The binder here covers a broad, mostly helical face of its target, tRNA dimethylallyltransferase from Spiroplasma citri (the sequence may be just one domain of it). Aromatic and greasy side chains fill much of that face, with charged residues scattered among them and a short strand running along one side. Everything below is computed, not measured: the structures are models, and each change in binding is a prediction made by scoring a modelled interface.

The target's sequence: MHPNNRKRVWRALEYYLQTGILKSSNDHHRNEWYIEPYIIGLLPDKAELHQYLFDRVLRLTKQGLFAEVEAAYKYCNYDLTKQSMKIIGCSEIIRYLKGELSYEATLAAMVQANKFYAKKQITWFKHQLTNVHWYSFSYSQFDNLCQKIIVELKNSNYLKL

The starting binder, a 94-residue minibinder: GDDFEDLDLANMSEEELEEIRERSYEEAREGVFEMVKEEFGDEIDDEDALRAMADEYLAGLIANMATVYAGKLSEEKLLEVLKAQKDAQLALLQ

Modelled complex:
Amino acid sequence: MHPNNRKRVWRALEYYLQTGILKSSNDHHRNEWYIEPYIIGLLPDKAELHQYLFDRVLRLTKQGLFAEVEAAYKYCNYDLTKQSMKIIGCSEIIRYLKGELSYEATLAAMVQANKFYAKKQITWFKHQLTNVHWYSFSYSQFDNLCQKIIVELKNSNYLKL
Amino acid sequence: GDDFEDLDLANMSEEELEEIRERSYEEAREGVFEMVKEEFGDEIDDEDALRAMADEYLAGLIANMATVYAGKLSEEKLLEVLKAQKDAQLALLQ
Repeated sequence: MHPNNRKRVWRALEYYLQTGILKSSNDHHRNEWYIEPYIIGLLPDKAELHQYLFDRVLRLTKQGLFAEVEAAYKYCNYDLTKQSMKIIGCSEIIRYLKGELSYEATLAAMVQANKFYAKKQITWFKHQLTNVHWYSFSYSQFDNLCQKIIVELKNSNYLKL
Repeated sequence: GDDFEDLDLANMSEEELEEIRERSYEEAREGVFEMVKEEFGDEIDDEDALRAMADEYLAGLIANMATVYAGKLSEEKLLEVLKAQKDAQLALLQ
């Protein structure tokens, strides 16, 4: 990939994130000079992420995902190349509808597909973005991460004293 | 060049910030699509599937990242930003 393209994408992401913070701020110091932003990347604990992905698969199934996929499959004249058929987990559900997988095997395969996709995405983030300060954290112990970041930013003059 | 290098965001109106935010989103969206297509285009032949993947990658980037302005955030505001980012990640998992 051309390095200047990566730099341009990065600048666009920075401005998108910065404008989100500035729009939510009611700070009367808006005309003060800003130094460079500090960009924090939050990487969740793998086991906790996997549990959330498992729970999501079960919830979507309870909400009728299988019937929705079946209806979409029929609408597409049984053509798996259509965009509506390319969502994560869709091919596994189609295999179930064809009798190729048991229900339990289908759910397990859907969970594995979601885990693989999440891993691939996180690897891509870490490879493509070099100006991000990545922090691994636990959802259940999020306060620990917050305290770590507060200490680091105080030591680096990034917080208003 | 870089459309964003000379912008003074701190002095912009809400309308100007929204315009920059919309432009930066679209620039990021197209750029992420180009990066995804370059890396995964040999494996995925369908351009609509590549676009969908790129949009999911962009949403993940936005949810996984937060920005802090040096000297402008109180400890309390920083905690609000971090909690909002955690909530954004959990929302993507819903």

In the starting model, the binder's first helix lies along target residues A12 to K23 and reaches W124. Its second helix runs past W124 and the I39–L42 strand, and its third sits against C146, I149 and I150. Mutations are tried one at a time on the incumbent, the best design so far, and a mutation is kept only if the prediction improves.

Q: What's the effect of L90->F on binding to the target? Position 90 is in the binder's C-terminal loop.

A: Neutral, by prediction, so the incumbent stays. L90 packs on the target's Y52 and Y139, and F90 packs on the same pair. The likely reason is that one greasy side chain has replaced another without reaching new surface. Nearby, Q89, L93 and Q94 each lose a hydrogen bond to the target, at no visible cost.

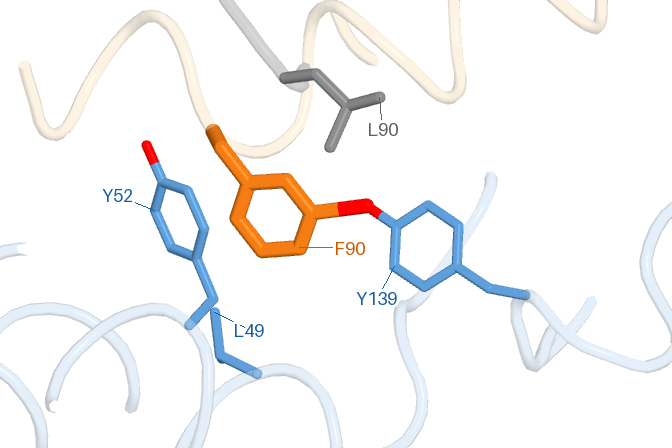
L90->F in close-up, with the old side chain in gray, the new one in orange and the target's L49, Y52 and Y139 in blue. Each close-up shows one of several predicted models, with close polar atoms joined by dashes; a bond that most other predictions lack is treated as absent in the text.

Q: I'd be very thankful if you could tell me whether the E38->K variant loses or gains affinity relative to the incumbent. The residue is on the binder's first helix.

A: Neither, as far as the prediction can tell, and E38 is kept. The E38 side chain hydrogen-bonds to the backbone of the target's M1 and packs against that residue. K38 makes only slight contact with M1 and H2. Perhaps this contact, at the very end of the target chain, contributes little.

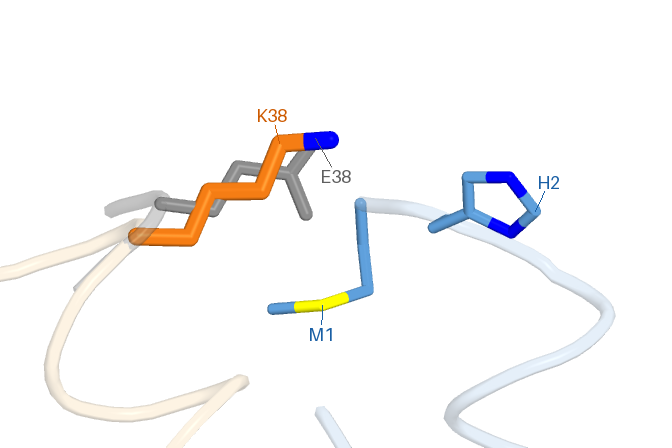
E38->K in close-up, with the target's M1 and H2.

Q: How would binding to the target shift if the binder took on E5->D, in its N-terminal loop?

A: It would probably not shift, so E5 remains. E5 only grazes the target's R11 and Y15, while D5 forms a salt bridge with R11. That sounds like a gain, but M12 of the binder loses its backbone hydrogen bond to the target's R30 in the same model. The two changes may offset each other.

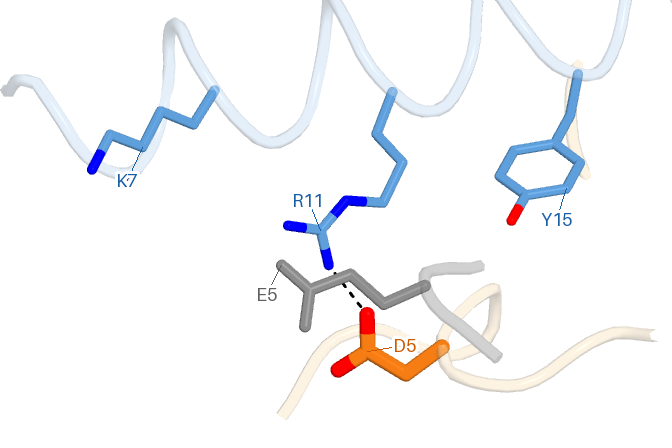
E5->D in close-up, with the target's K7, R11 and Y15.

Q: Is the D2->Q variant a stronger or weaker binder than the incumbent? Position 2 is almost at the binder's N-terminus.

A: Neither; it is predicted to be about on par, and D2 stays. D2 has only a loose contact with the target's R8, and Q2 has no lasting contact at all. With so little there to begin with, removing the charge probably costs little.

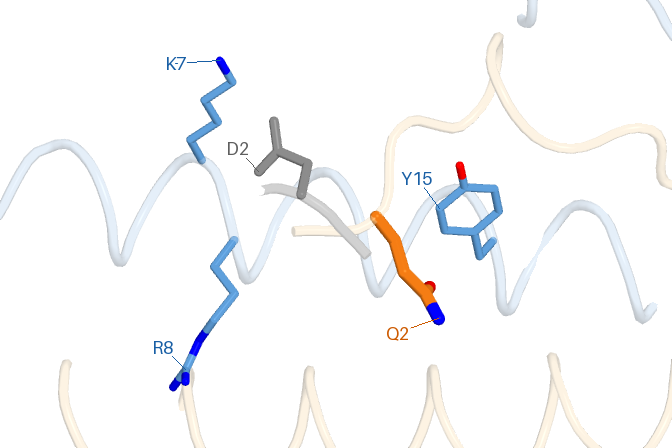
D2->Q in close-up, with the target's K7, R8 and Y15.

Q: What's the effect of Q94->Y, at the binder's last residue?

A: Neutral, again as a prediction, and the incumbent is unchanged. Q94 holds the target's R59 through a backbone hydrogen bond. Y94 keeps that bond and adds packing on the target's Y52. Elsewhere, M12 and Q89 of the binder each lose a hydrogen bond to the target, which may cancel the benefit of the added aromatic ring.

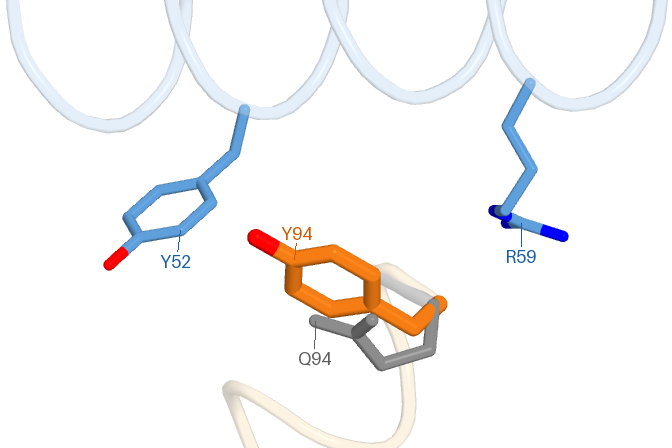
Q94->Y in close-up, with the target's Y52 and R59.

Q: I'd be very thankful to know whether N11->T, in the loop before the binder's first helix, loses or gains affinity relative to the incumbent.

A: Neither loss nor gain is predicted, and N11 is retained. N11 comes only lightly against the target's N31, and T11 makes no steady contact. Swapping one small polar residue for another where so little is touching would be expected to matter little.

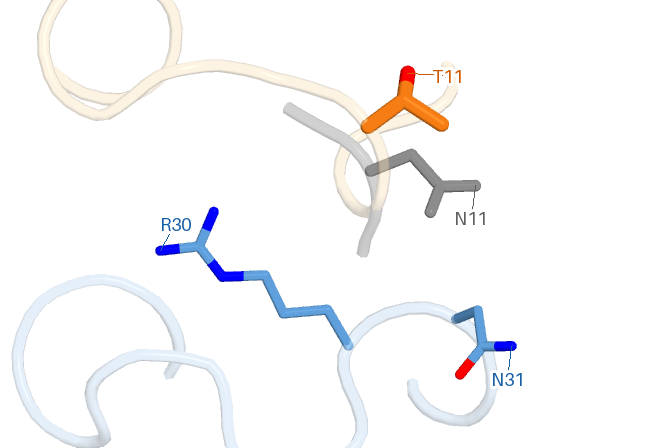
N11->T in close-up, with the target's R30 and N31.

Q: How would binding shift if the binder took on V68->K, in the middle of its second helix?

A: It would probably strengthen, and V68->K is carried forward into a new incumbent. V68 packs on the target's I40 and L153 and shares a backbone hydrogen bond with Y38. K68 gives up those contacts, forms a salt bridge with the target's E14 and packs on P37. Pairing opposite charges is the likeliest source of the gain, though M35 and L61 of the binder also pick up packing on the target's W10.

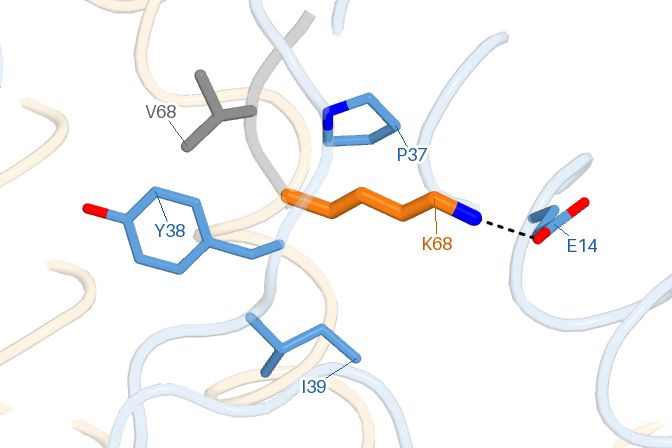
V68->K in close-up, the old binder laid onto the new pose, with the target's E14, P37, Y38 and I39.

Q: Is the L93->M variant a stronger or weaker binder than the incumbent? Position 93 is in the C-terminal loop.

A: Neither, with the two predicted to be about level, so L93 stays. In the incumbent, L93 packs on the target's L53 and A118, and its backbone hydrogen-bonds to R56. M93 keeps that bond and the L53 contact, trading A118 for L49 and Y52. One flexible greasy side chain seems to do much the same job as another.

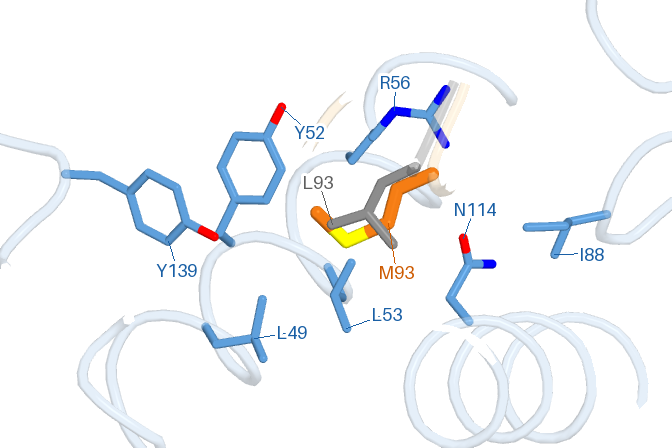
L93->M in close-up, with the target's L49, Y52, L53, R56, I88, N114 and Y139.

Q: What's the effect of L93->I, at that same position?

A: Neutral, on the model's evidence, and L93 is kept once more. I93 still packs on the target's L53 and adds Y52, but loses A118 and the backbone hydrogen bond to R56. Retaining a greasy contact may be enough here, and L7 of the binder gains a backbone hydrogen bond to the target's Y15.

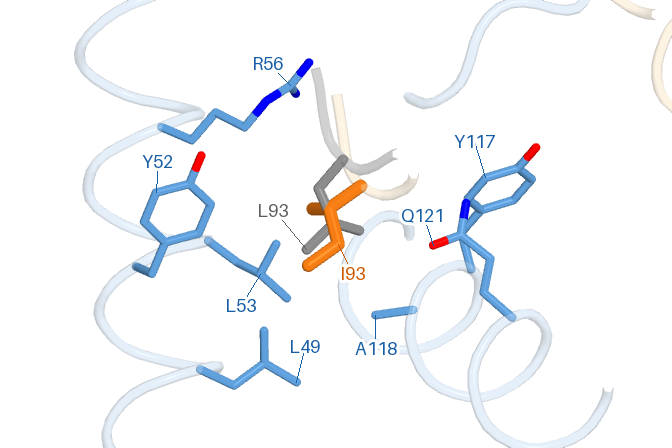
L93->I in close-up, with the target's L49, Y52, L53, R56, Y117, A118 and Q121.

Q: I'd be very thankful if you could say whether D45->K, in the loop between the binder's first two helices, loses or gains affinity relative to the incumbent.

A: It is predicted to lose affinity, so D45 stays. D45 forms a salt bridge with the target's K86, and K45 has no steady contact with the target. The probable reason is charge: an attractive pair is gone, and a second positive group now sits in a lysine's neighborhood.

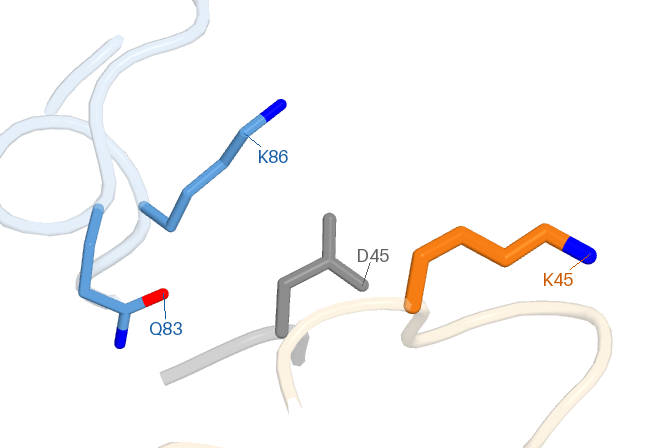
D45->K in close-up, with the target's Q83 and K86.

Q: How would binding to the target shift if the binder took on F4->D, in its N-terminal loop?

A: It would probably not shift, and F4 is kept. That is surprising on paper, since F4 packs on the target's R11, A12 and Y15 and makes a backbone hydrogen bond to Y15, while D4 merely brushes R11. L7 of the binder does gain a backbone hydrogen bond to Y15, which may make up part of the loss, but the contacts don't fully explain the result.

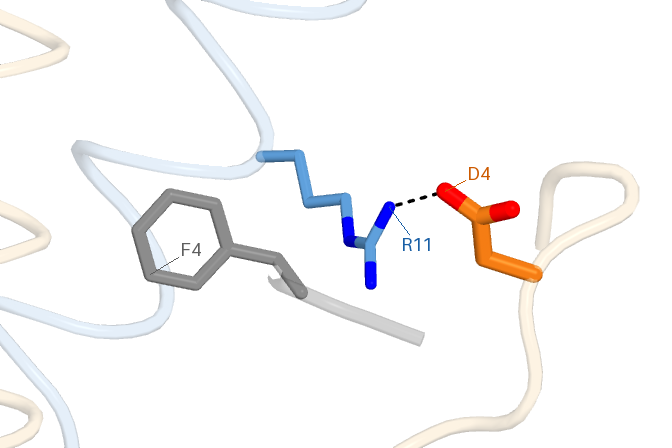
F4->D in close-up, the old binder laid onto the new pose, with the target's R11.

Q: Is the M35->V variant a stronger or weaker binder than the incumbent? M35 is on the binder's first helix, facing the target.

A: Weaker, by prediction, so M35 stays. M35 packs on the target's V9, W10, W124 and Q128. V35 keeps only W124 from that set and adds M1. The shorter side chain probably can't fill the space that methionine does.

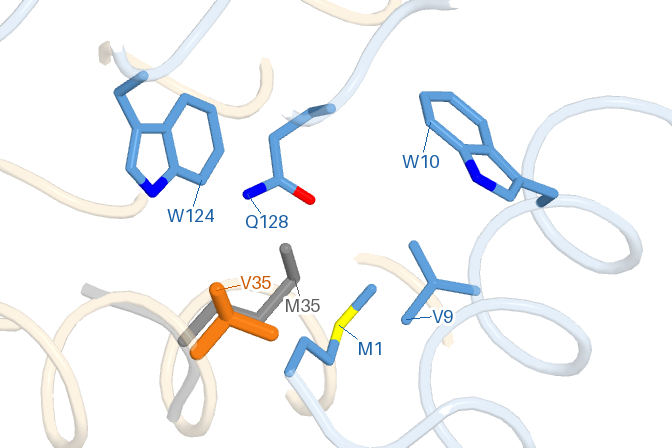
M35->V in close-up, with the target's M1, V9, W10, W124 and Q128.

Q: What's the effect of M35->W, at the same position?

A: Negative, and by a large predicted margin; M35 remains. W35 also ends up touching only the target's M1 and W124. Around it, F40 and Y57 of the binder lose their packing on W124, and E43 loses its salt bridge with the target's K120. The bulky ring system is probably too big for this spot and disturbs its neighbors.

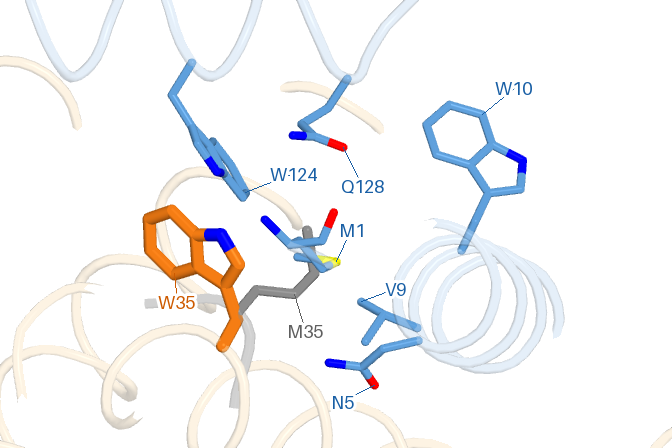
M35->W in close-up, with the target's M1, N5, V9, W10, W124 and Q128.

Q: I'd be very thankful if you could tell me whether G60->Q, on the binder's second helix, loses or gains affinity relative to the incumbent.

A: It gains affinity, according to the prediction, and G60->Q joins V68->K in the new incumbent. G60 has no side chain and barely meets the target's F125, whereas Q60 packs against it. Covering more of that ring is a plausible reason for the gain.

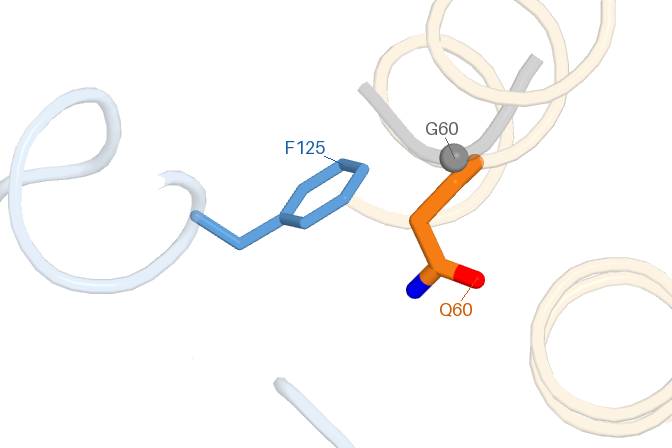
G60->Q in close-up, with the target's F125.

Q: How would binding shift if the binder took on L90->F, the first mutation again, now alongside V68->K and G60->Q?

A: It would probably strengthen this time, and L90->F is carried forward. In this incumbent, L90 packs only on the target's Y139. F90 packs on P44, L49, A118, Q121 and I122, and its backbone hydrogen-bonds to Q121. The larger ring likely gains by covering more greasy surface, which it did not do in the starting design. The contacts don't show why the loop settles differently now.

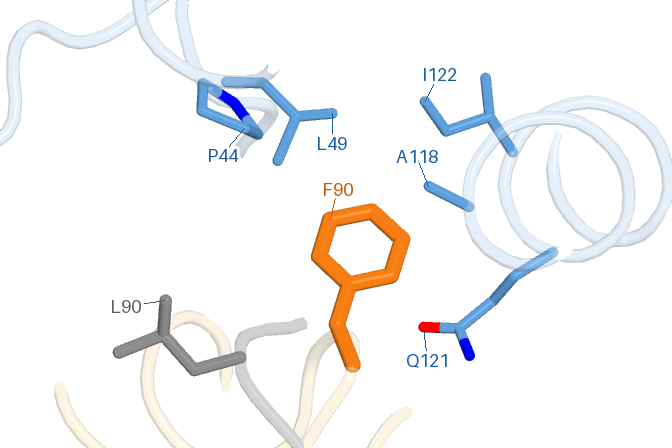
L90->F in close-up, the old binder laid onto the new pose, with the target's P44, L49, A118, Q121 and I122.

Q: Is the Y25->L variant a stronger or weaker binder than the incumbent? Y25 is on the binder's first helix.

A: Neither; the prediction puts it about on par, and Y25 stays. Both Y25 and L25 pack on the target's Y16, so a greasy contact is probably all this position needs.

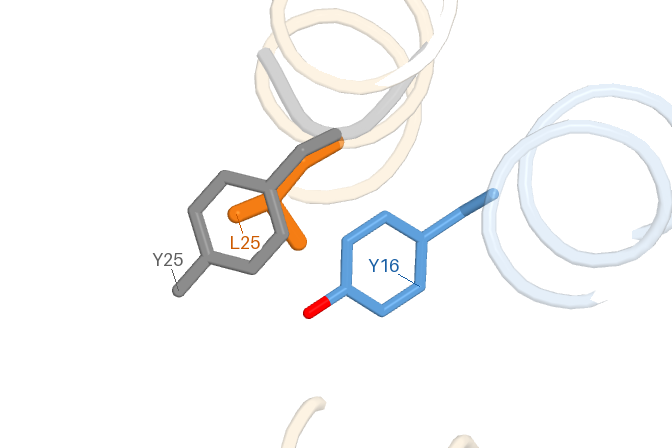
Y25->L in close-up, with the target's Y16.

The best design is therefore the start plus V68->K+G60->Q+L90->F, and it is predicted to bind far better than the start.

The final binder: GDDFEDLDLANMSEEELEEIRERSYEEAREGVFEMVKEEFGDEIDDEDALRAMADEYLAQLIANMATKYAGKLSEEKLLEVLKAQKDAQFALLQ

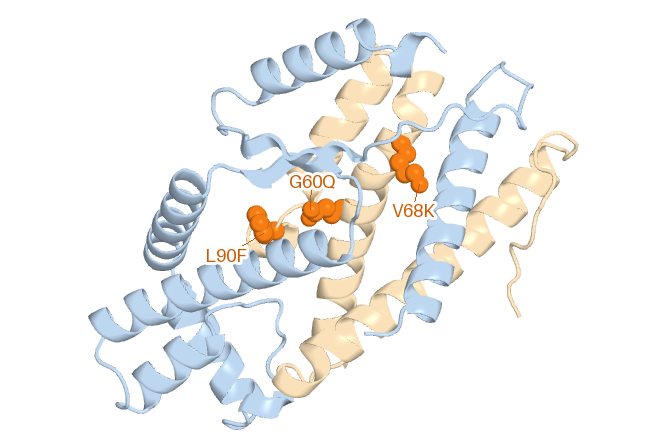
The whole final complex, with the target in pale blue, the binder in pale orange and the side chains that differ from the start as orange spheres.

So what does this target want from a binder? The predictions favor a long, flexible, greasy side chain at position 35, against the target's V9, W10, W124 and Q128; valine is too small there and tryptophan far worse. They favor a lysine at 68, where it can pair with the target's E14, and a side chain at 60 that covers F125, as glutamine does and glycine cannot. An acid at 45 suits the target's K86, and a lysine there is best avoided. At 90, phenylalanine is favored when it reaches the surface from P44 to I122, a benefit seen only with K68 and Q60 already in place.

Other positions look forgiving. Leucine, methionine and isoleucine do equally well at 93, as do tyrosine and leucine at 25. Single changes at 2, 4, 5, 11, 38 and 94 make no clear difference, even when contacts come or go, so an added contact near the binder's ends is no promise of a gain. The final model also leans on R21 against the target's Y16, E43 with K120 and E75 with K154, but no mutation tested those residues directly, so their importance remains a reasonable guess.